Target, dihydrolipoamide dehydrogenase from Pseudomonadota: MIYTDPEIAWVGKTEEQLKAEGVEYKKGTSGFGANGRALAMGKAKGTVKVLADAKTDRILGVHMIGPVVSELVTEGVTALEFFASSEDIARIIHAHPTLSEVVHEAALAADKRALHG

Starting minibinder: GSLRIVIADKEAAEVLADLLAEAFADDGVTVTVESDDNVPIVTLTGIDVDDLDDDELEDLHDTVADAASKALAKRR

Structure prediction before any mutation:
């Protein structure tokens, strides 16, 4: 069990792990700085990163630093448990304005990104 | 500024502190292990997340996540 202040949360593989394993992956990131809910809260510092398999688009990891990310990370946990793709998350309506939109935007970015390696 | 990491395992806290001290060598970051009410806390002093841009925040997250994963694996 790890708790951090400021909050950090993640599930799945890191980029270091994926590179060491020779896995081709896509990456998408989004910051809380453009998020309307985070701005309204005065807590717009942070970022979300989504990692997806370059060949299958399966989500391989979700990494977060920012406000309330210990609660937001559950979307990533669910996505991995059900073998969701970055496109699956990108296609789900996320309520506006919510912090979860940062996860949505990161998935959209991963879905549109070139191979990282 | 600082980053505080509460980890429920004392052995893992010492490993984590060693890993983070190495990772942030030459960055002006001080890493300490403290006990707060018998709960081990690893503190990185010299980091203020409000001063970091998105790329720097990603790097901070990745460094901590990688180190924590290794520390928890090694404590077995």
């Amino acid at each position: 069990m790890i708790y951090t202040d400021p909050e950090i949360a993640w599930v799945g593989k890191t980029e270091e792990q994926l590179k060491a394993e020779g896995v081709e992956y896509k990456k998408g990131t989004s910051g809380f700085g453009a998020n309307g809910r985070a701005l309204a809260m005065g807590k717009a510092k942070g970022t979300v990163k989504v990692l997806a398999d370059a060949k299958t688009d399966r989500i391989l990891g979700v990494h977060m630093i920012g406000p309330v990310v210990s609660e937001l990370v559950t979307e990533g946990v669910t996505a991995l448990e059900f073998f969701a793709s970055s496109e699956d998350i990108a296609r789900i309506i996320h309520a506006h304005p919510t912090l979860s939109e940062v996860v949505h935007e990161a998935a959209l970015a991963a879905d549109k990104r070139a191979l990282h390696g | 500024g600082s980053l505080r990491i509460v980890i429920a395992d004392k052995e893992a806290a010492e490993v984590l502190a060693d890993l983070l001290a190495e990772a942030f060598a030459d960055d002006g970051v001080t890493v300490t292990v403290e006990s707060d009410d018998n709960v081990p806390i690893v503190t990185l002093t010299g980091i203020d997340v409000d001063d970091l841009d998105d790329d720097e925040l990603e790097d901070l997250h990745d460094t901590v996540a990688d180190a924590a994963s290794k520390a928890l694996a090694k404590r077995r």

All structures and effects on binding described here were predicted computationally, not measured.

## Trial 1

L3R/A65K gave a much lower predicted affinity than the starting sequence. Binder L3, on strand 1, had rested against target P6 and I8, and binder A65, on helix 2, against target W10. The variant could not be placed reliably. Both substitutions put long, charged side chains at nonpolar contacts, a likely mismatch, although their effects were not separated.

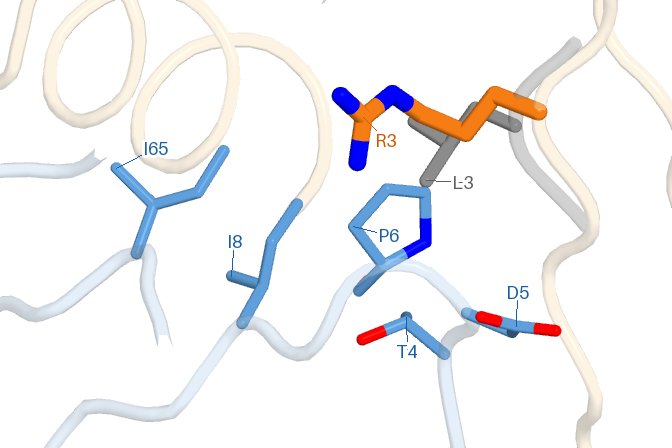
L3R laid onto the parent's pose, with the old side chain gray, the new one orange, and target residues including P6, I8 and I65 blue. Throughout, dashed lines are the polar contacts of just the one model drawn; the text goes by what most predictions agree on, which may be fewer bonds.

## Trial 2

Predicted affinity was lower with L52I/E58D. In the parent sequence, loop residue L52 hydrogen-bonded through its backbone to target K45, while E58 on helix 2 formed salt bridges with target K27 and K49. The shorter aspartate might have reached those lysines less easily, but the variant's pose was too uncertain to tell.

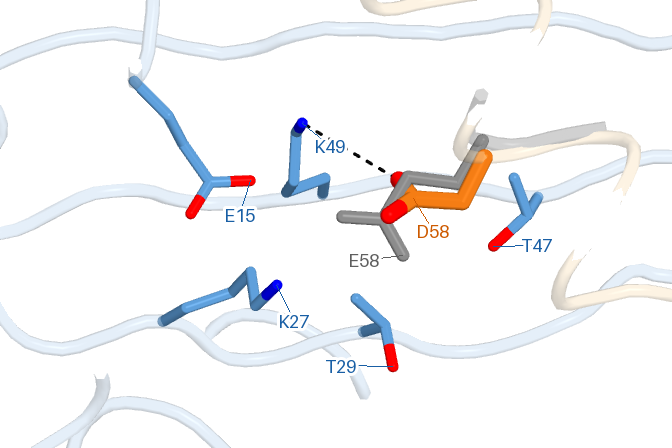
E58D with target E15, K27, T29, T47 and K49.

## Trial 3

R4Y/I5L/V49H/L57P lowered predicted affinity sharply and yielded no dependable pose. Binder R4 had paired backbones with target D5, I5 had touched target T4, and loop residue V49 had met target P6. Binder L57 had lain against target K45, G46 and I65. Proline there may have distorted helix 2, though any of the substitutions could have contributed.

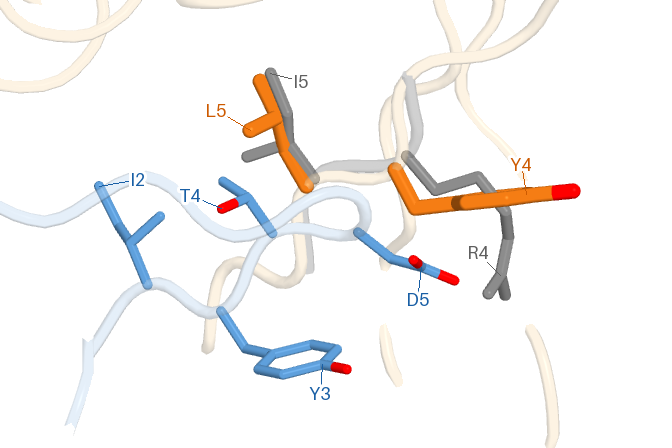
R4Y/I5L laid onto the parent's pose, beside target I2, Y3, T4 and D5.

## Trial 4

On its own, L52I lowered predicted affinity. The backbone hydrogen bond to target K45 survived, but binder L57 lost its packing with target G46, and binder E58 its packing with target K49. Isoleucine branches closer to the backbone than leucine, which may have shifted the loop and the adjoining helix.

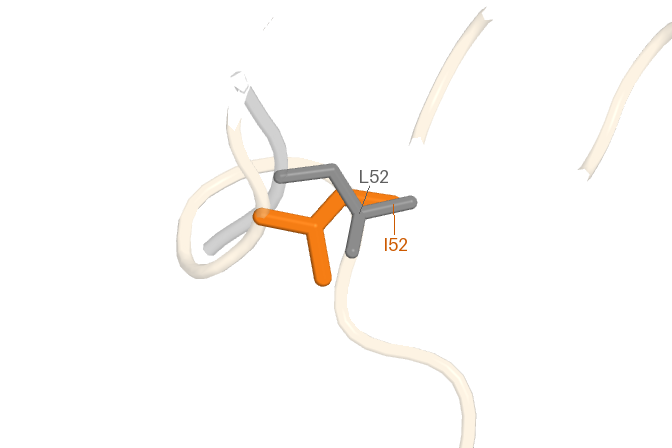
L52I, with no target residue near enough to be drawn.

## Trial 5

I7M/H61M raised predicted affinity and became the parent sequence. Binder position 7 kept its contact with target I2. On helix 2, M61 gave up histidine's hydrogen bonds to the backbone of target A9 and M64 and its packing with target I8 and W10. It retained packing with target H63, M64 and I65 and added T47 and K49. A flexible, nonpolar side chain may have suited this strand surface better, but H61M was not tested alone.

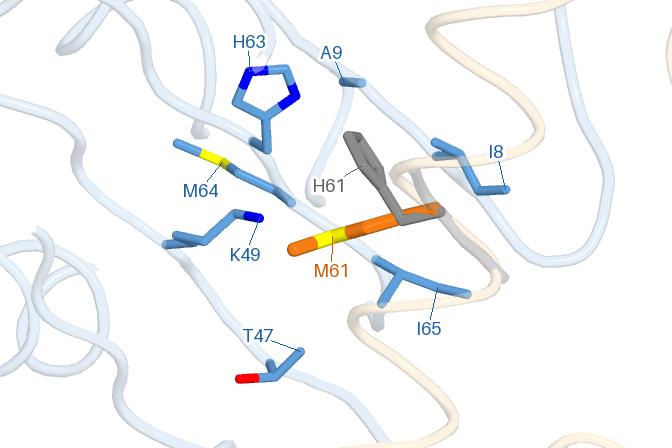
H61M among target I8, A9, T47, K49, H63, M64 and I65.

## Trial 6

With L57K, predicted affinity was lower than the new parent's. The lysine still met target G46 and I65 but left target K45, which also lost its hydrogen bond to binder L52. Repulsion between the lysines was a plausible cause. New contacts from binder S2, L3 and R4 to target D5, E7 and P6 apparently did not compensate.

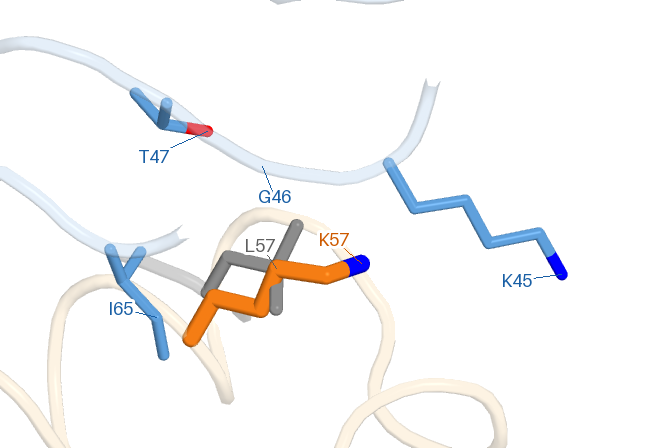
L57K beside target K45, G46, T47 and I65.

## Trial 7

Predicted affinity rose with D54Q/A68G, and both were carried forward. On helix 2, D54 had only grazed the target, whereas Q54 hydrogen-bonded to target T47, perhaps thanks to its longer reach. G68 lost most of alanine's contact with target W10. Elsewhere, binder S2 and R4 gained contacts with target D5, and L3 with target E7. Neither substitution could be credited alone.

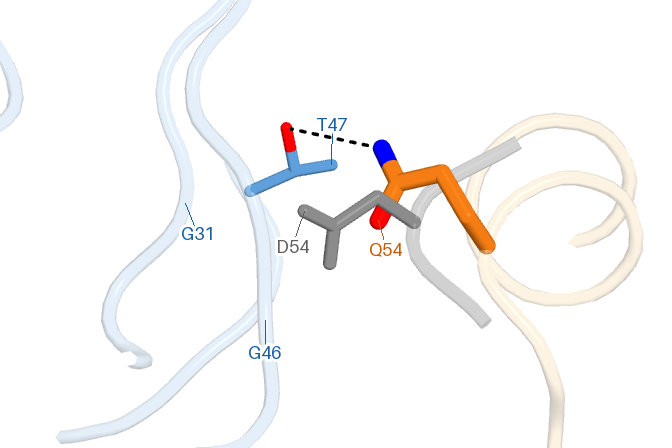
D54Q with target G31, G46 and T47.

## Trial 8

I5Y/L57A had a far lower predicted affinity. Binder I5, by now only skimming target I8 and W10, gave way to a tyrosine that packed against target I8. A57, however, lost leucine's contacts with target K45, G46 and I65, and binder R4 lost its backbone bond to target P6. Removing leucine's bulk or crowding strand 1 could each have been responsible.

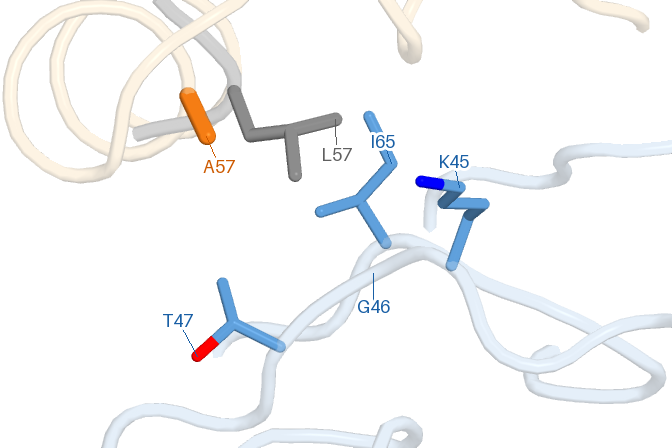
L57A near target K45, G46, T47 and I65.

## Trial 9

V6E/L57F/E58L/G68E drove predicted affinity much lower, leaving the binder's placement unresolved. Of the replaced residues, only L57 had been in firm contact, with target K45, G46 and I65. Phenylalanine may have fitted poorly there, and binder E68 would have brought a charge near target W10, but neither idea could be checked.

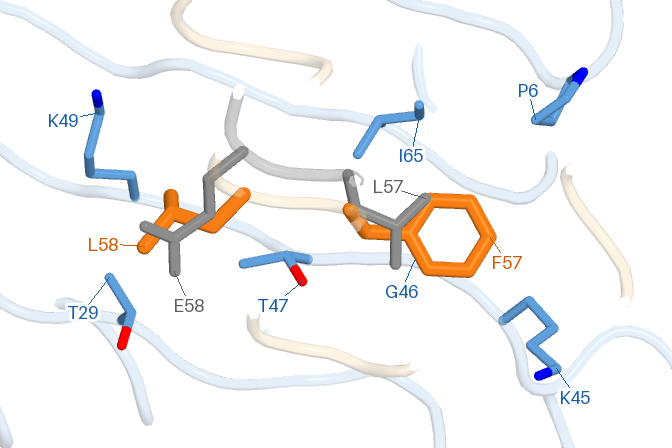
L57F/E58L with target K45, G46, T47, K49 and I65.

## Trial 10

Predicted affinity fell with R4Q/Q54D. Binder R4 had packed against target D5, formed a salt bridge with target E7 and paired backbones with target P6 and I8. Q4 kept only the bond to I8. Restoring binder D54 removed the hydrogen bond to target T47, so losses at either site could have explained the result.

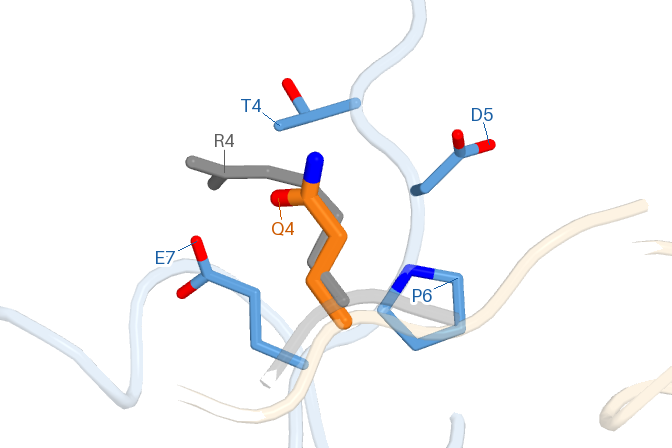
R4Q alongside target T4, D5, P6 and E7.

## Trial 11

L3Y/V49L lowered predicted affinity greatly. Binder Y3 still lay against target P6, I8 and I65, though no longer E7, and binder L49 kept target P6 while adding a backbone bond to target K45. However, binder S2 and R4 lost their contacts with target D5, and R4 its backbone bond to target P6. The larger side chains may have pried strand 1 away.

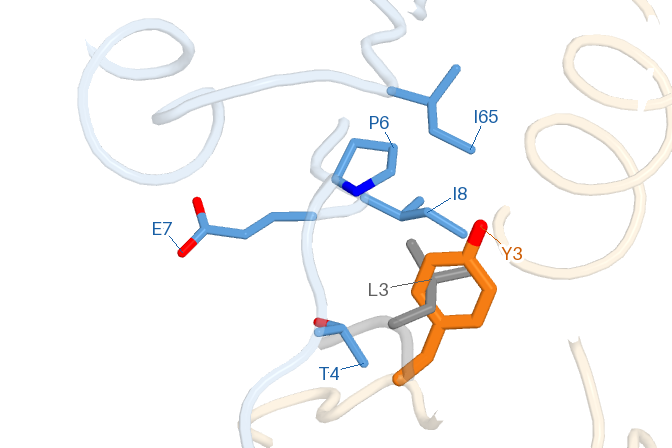
L3Y against target P6, E7, I8 and I65.

## Trial 12

R4Q/I5A/L52M/Q54S came out lower in predicted affinity. Binder Q4 merely brushed target I8, A5 had no lasting contact, and S54 did not keep the hydrogen bond to target T47. Binder M52 preserved the backbone bond to target K45. The losses resembled those of trial 10, again implicating positions 4 and 54 without separating them.

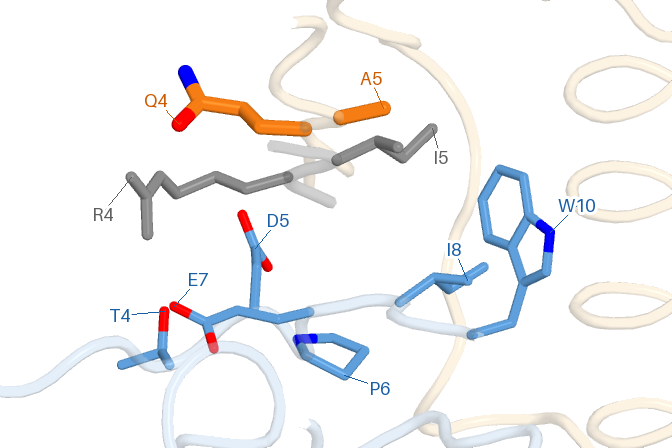
R4Q/I5A with target D5, P6, E7, I8 and W10.

## Trial 13

A65V gave a higher predicted affinity and entered the parent sequence. Valine kept alanine's contact with target W10 and also reached target H63. Binder I5 and S69 gained contacts with target W10, while binder D66 lost its hydrogen bond to target T14 and its packing with T14 and E16. A modestly larger nonpolar side chain probably filled the space beside the aromatic rings better.

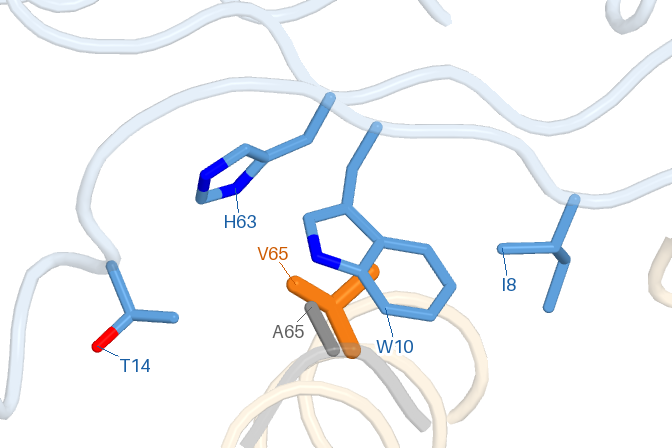
A65V among target I8, W10, T14 and H63.

## Trial 14

Predicted affinity was far lower with L3H/E58K/D62S/K70L. Binder H3 lost leucine's packing with target P6, E7, I8 and I65, and neighbouring R4 lost its backbone bond to target P6. Binder S62 could not maintain aspartate's salt bridge with target K49. Positions 58 and 70 had made little contact, so L3H and D62S seemed the likelier causes.

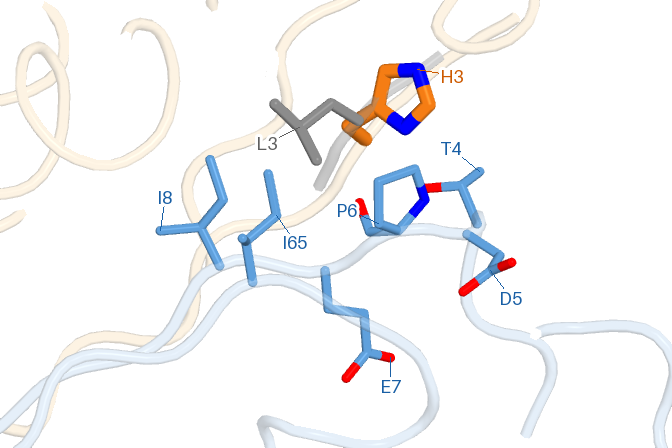
L3H near target T4, D5, P6, E7, I8 and I65.

## Trial 15

S69Q/K70R left predicted affinity about the same and was not kept. On helix 2, Q69 retained serine's hydrogen bond to target W10, added bonds to target Q17 and the G12 backbone, and packed against target W10, T14 and Q17. Binder K70 had grazed target E16, while R70 found no stable partner. The richer contacts did not explain the flat outcome.

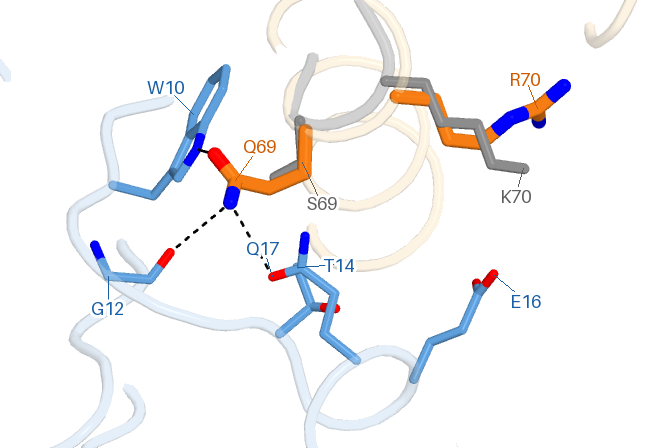
S69Q/K70R with target W10, G12, T14, E16 and Q17.

## Trial 16

With S69Q/A73E, predicted affinity was again essentially unchanged, and the parent sequence stood. Binder Q69 repeated its contacts, and E73 hydrogen-bonded to target Q17, which alanine had not reached. Such polar contacts may have only repaid the cost of displacing water.

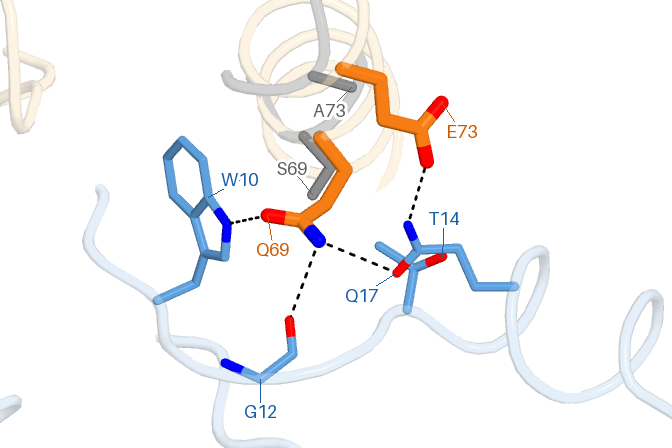
S69Q/A73E with target W10, G12, T14 and Q17.

## Trial 17

G1P/S2P/A23E/Q54I raised predicted affinity, and all were adopted. Binder P1 gained packing with target P6. P2 and I54 exchanged hydrogen bonds for packing, with target D5 and T47 respectively, while E23 on helix 1 made no steady contact. Binder S69 switched its bond from target W10 to Q17, and L3 left target I65. A stiffer N-terminus or added nonpolar contact may have helped, but the contributions were not isolated.

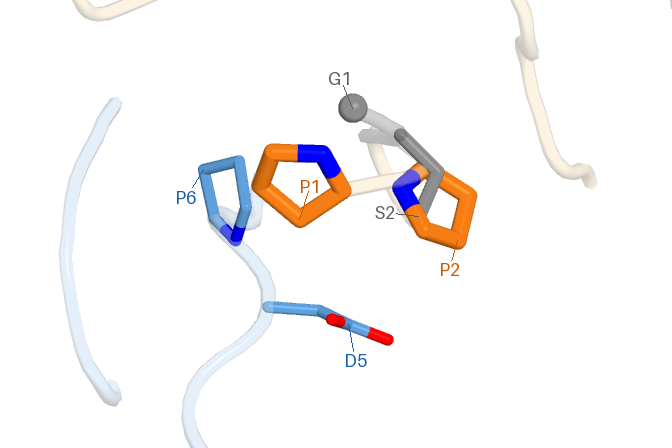
G1P/S2P beside target D5 and P6.

## Trial 18

A much lower predicted affinity followed P2L/R4M/I5L/V49A. Binder L2 and M4 lost packing with target D5, M4 lacked the backbone bonds to target P6 and I8, and L5 no longer reached target W10. Binder A49 still met target P6, but P1 did not. Strand 1 appeared to have loosened, suggesting that its backbone pairing depended on side chains too.

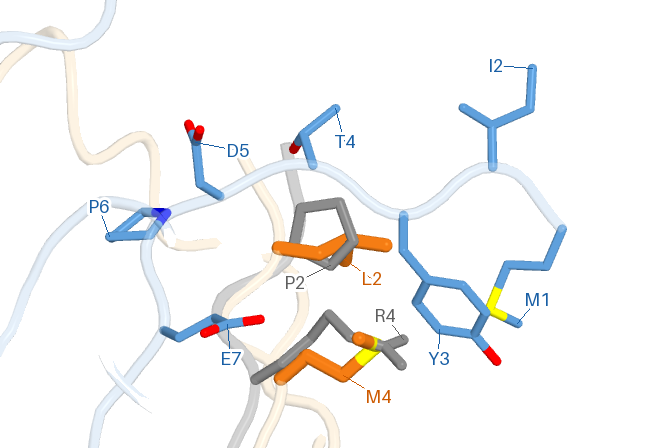
P2L/R4M along target residues M1 to E7.

## Trial 19

L3V/L52N/L60R/L72F lowered predicted affinity steeply and produced no trustworthy pose. Binder L3 had packed with target P6, E7 and I8, and L60 with target I65. Binder L52 had bonded to target K45, while L72 had scarcely met target W10. A shorter side chain at position 3 or a charge at position 60 could have disrupted the nonpolar contacts.

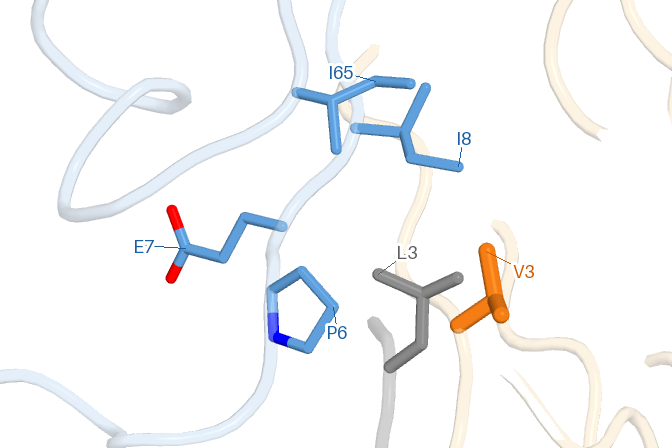
L3V with target P6, E7, I8 and I65.

## Final design

The best design was that of trial 17: PPLRIVMADKEAAEVLADLLAEEFADDGVTVTVESDDNVPIVTLTGIDVDDLDIDELEDLMDTVVDAGSKALAKRR

It carried G1P/S2P/I7M/A23E/D54I/H61M/A65V/A68G relative to the start. Its predicted affinity was much higher, and its interface was modelled with confidence.

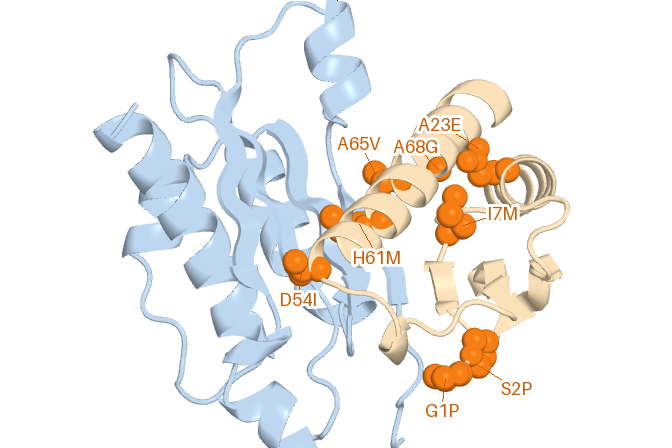
The final complex, with the target pale blue, the binder pale orange and side chains that differ from the start as orange spheres.

## What the predictions favored

The predictions favored a binder strand paired with the backbone of target P6 and I8, carrying leucine at position 3, arginine at 4 and isoleucine at 5, supported by V49 and compatible with prolines at 1 and 2. Every variant that altered positions 3 to 5 had lower predicted affinity, although each carried several substitutions.

Along helix 2, they favored nonpolar side chains: I54 against target T47, L57 against target K45, L60 against target I65, M61 across target H63 to I65, V64 against target I8, and V65 against target W10 and H63. Only A65V was shown to raise predicted affinity by itself. Binder D62 supplied an acidic partner for target K49, and leucine was preferred to isoleucine at loop position 52.

They argued against lysine at binder position 57 and, less directly, against other replacements there, charges at the nonpolar contacts, and extra bulk around target P6. Additional hydrogen bonds from binder positions 69 and 73 brought no predicted gain.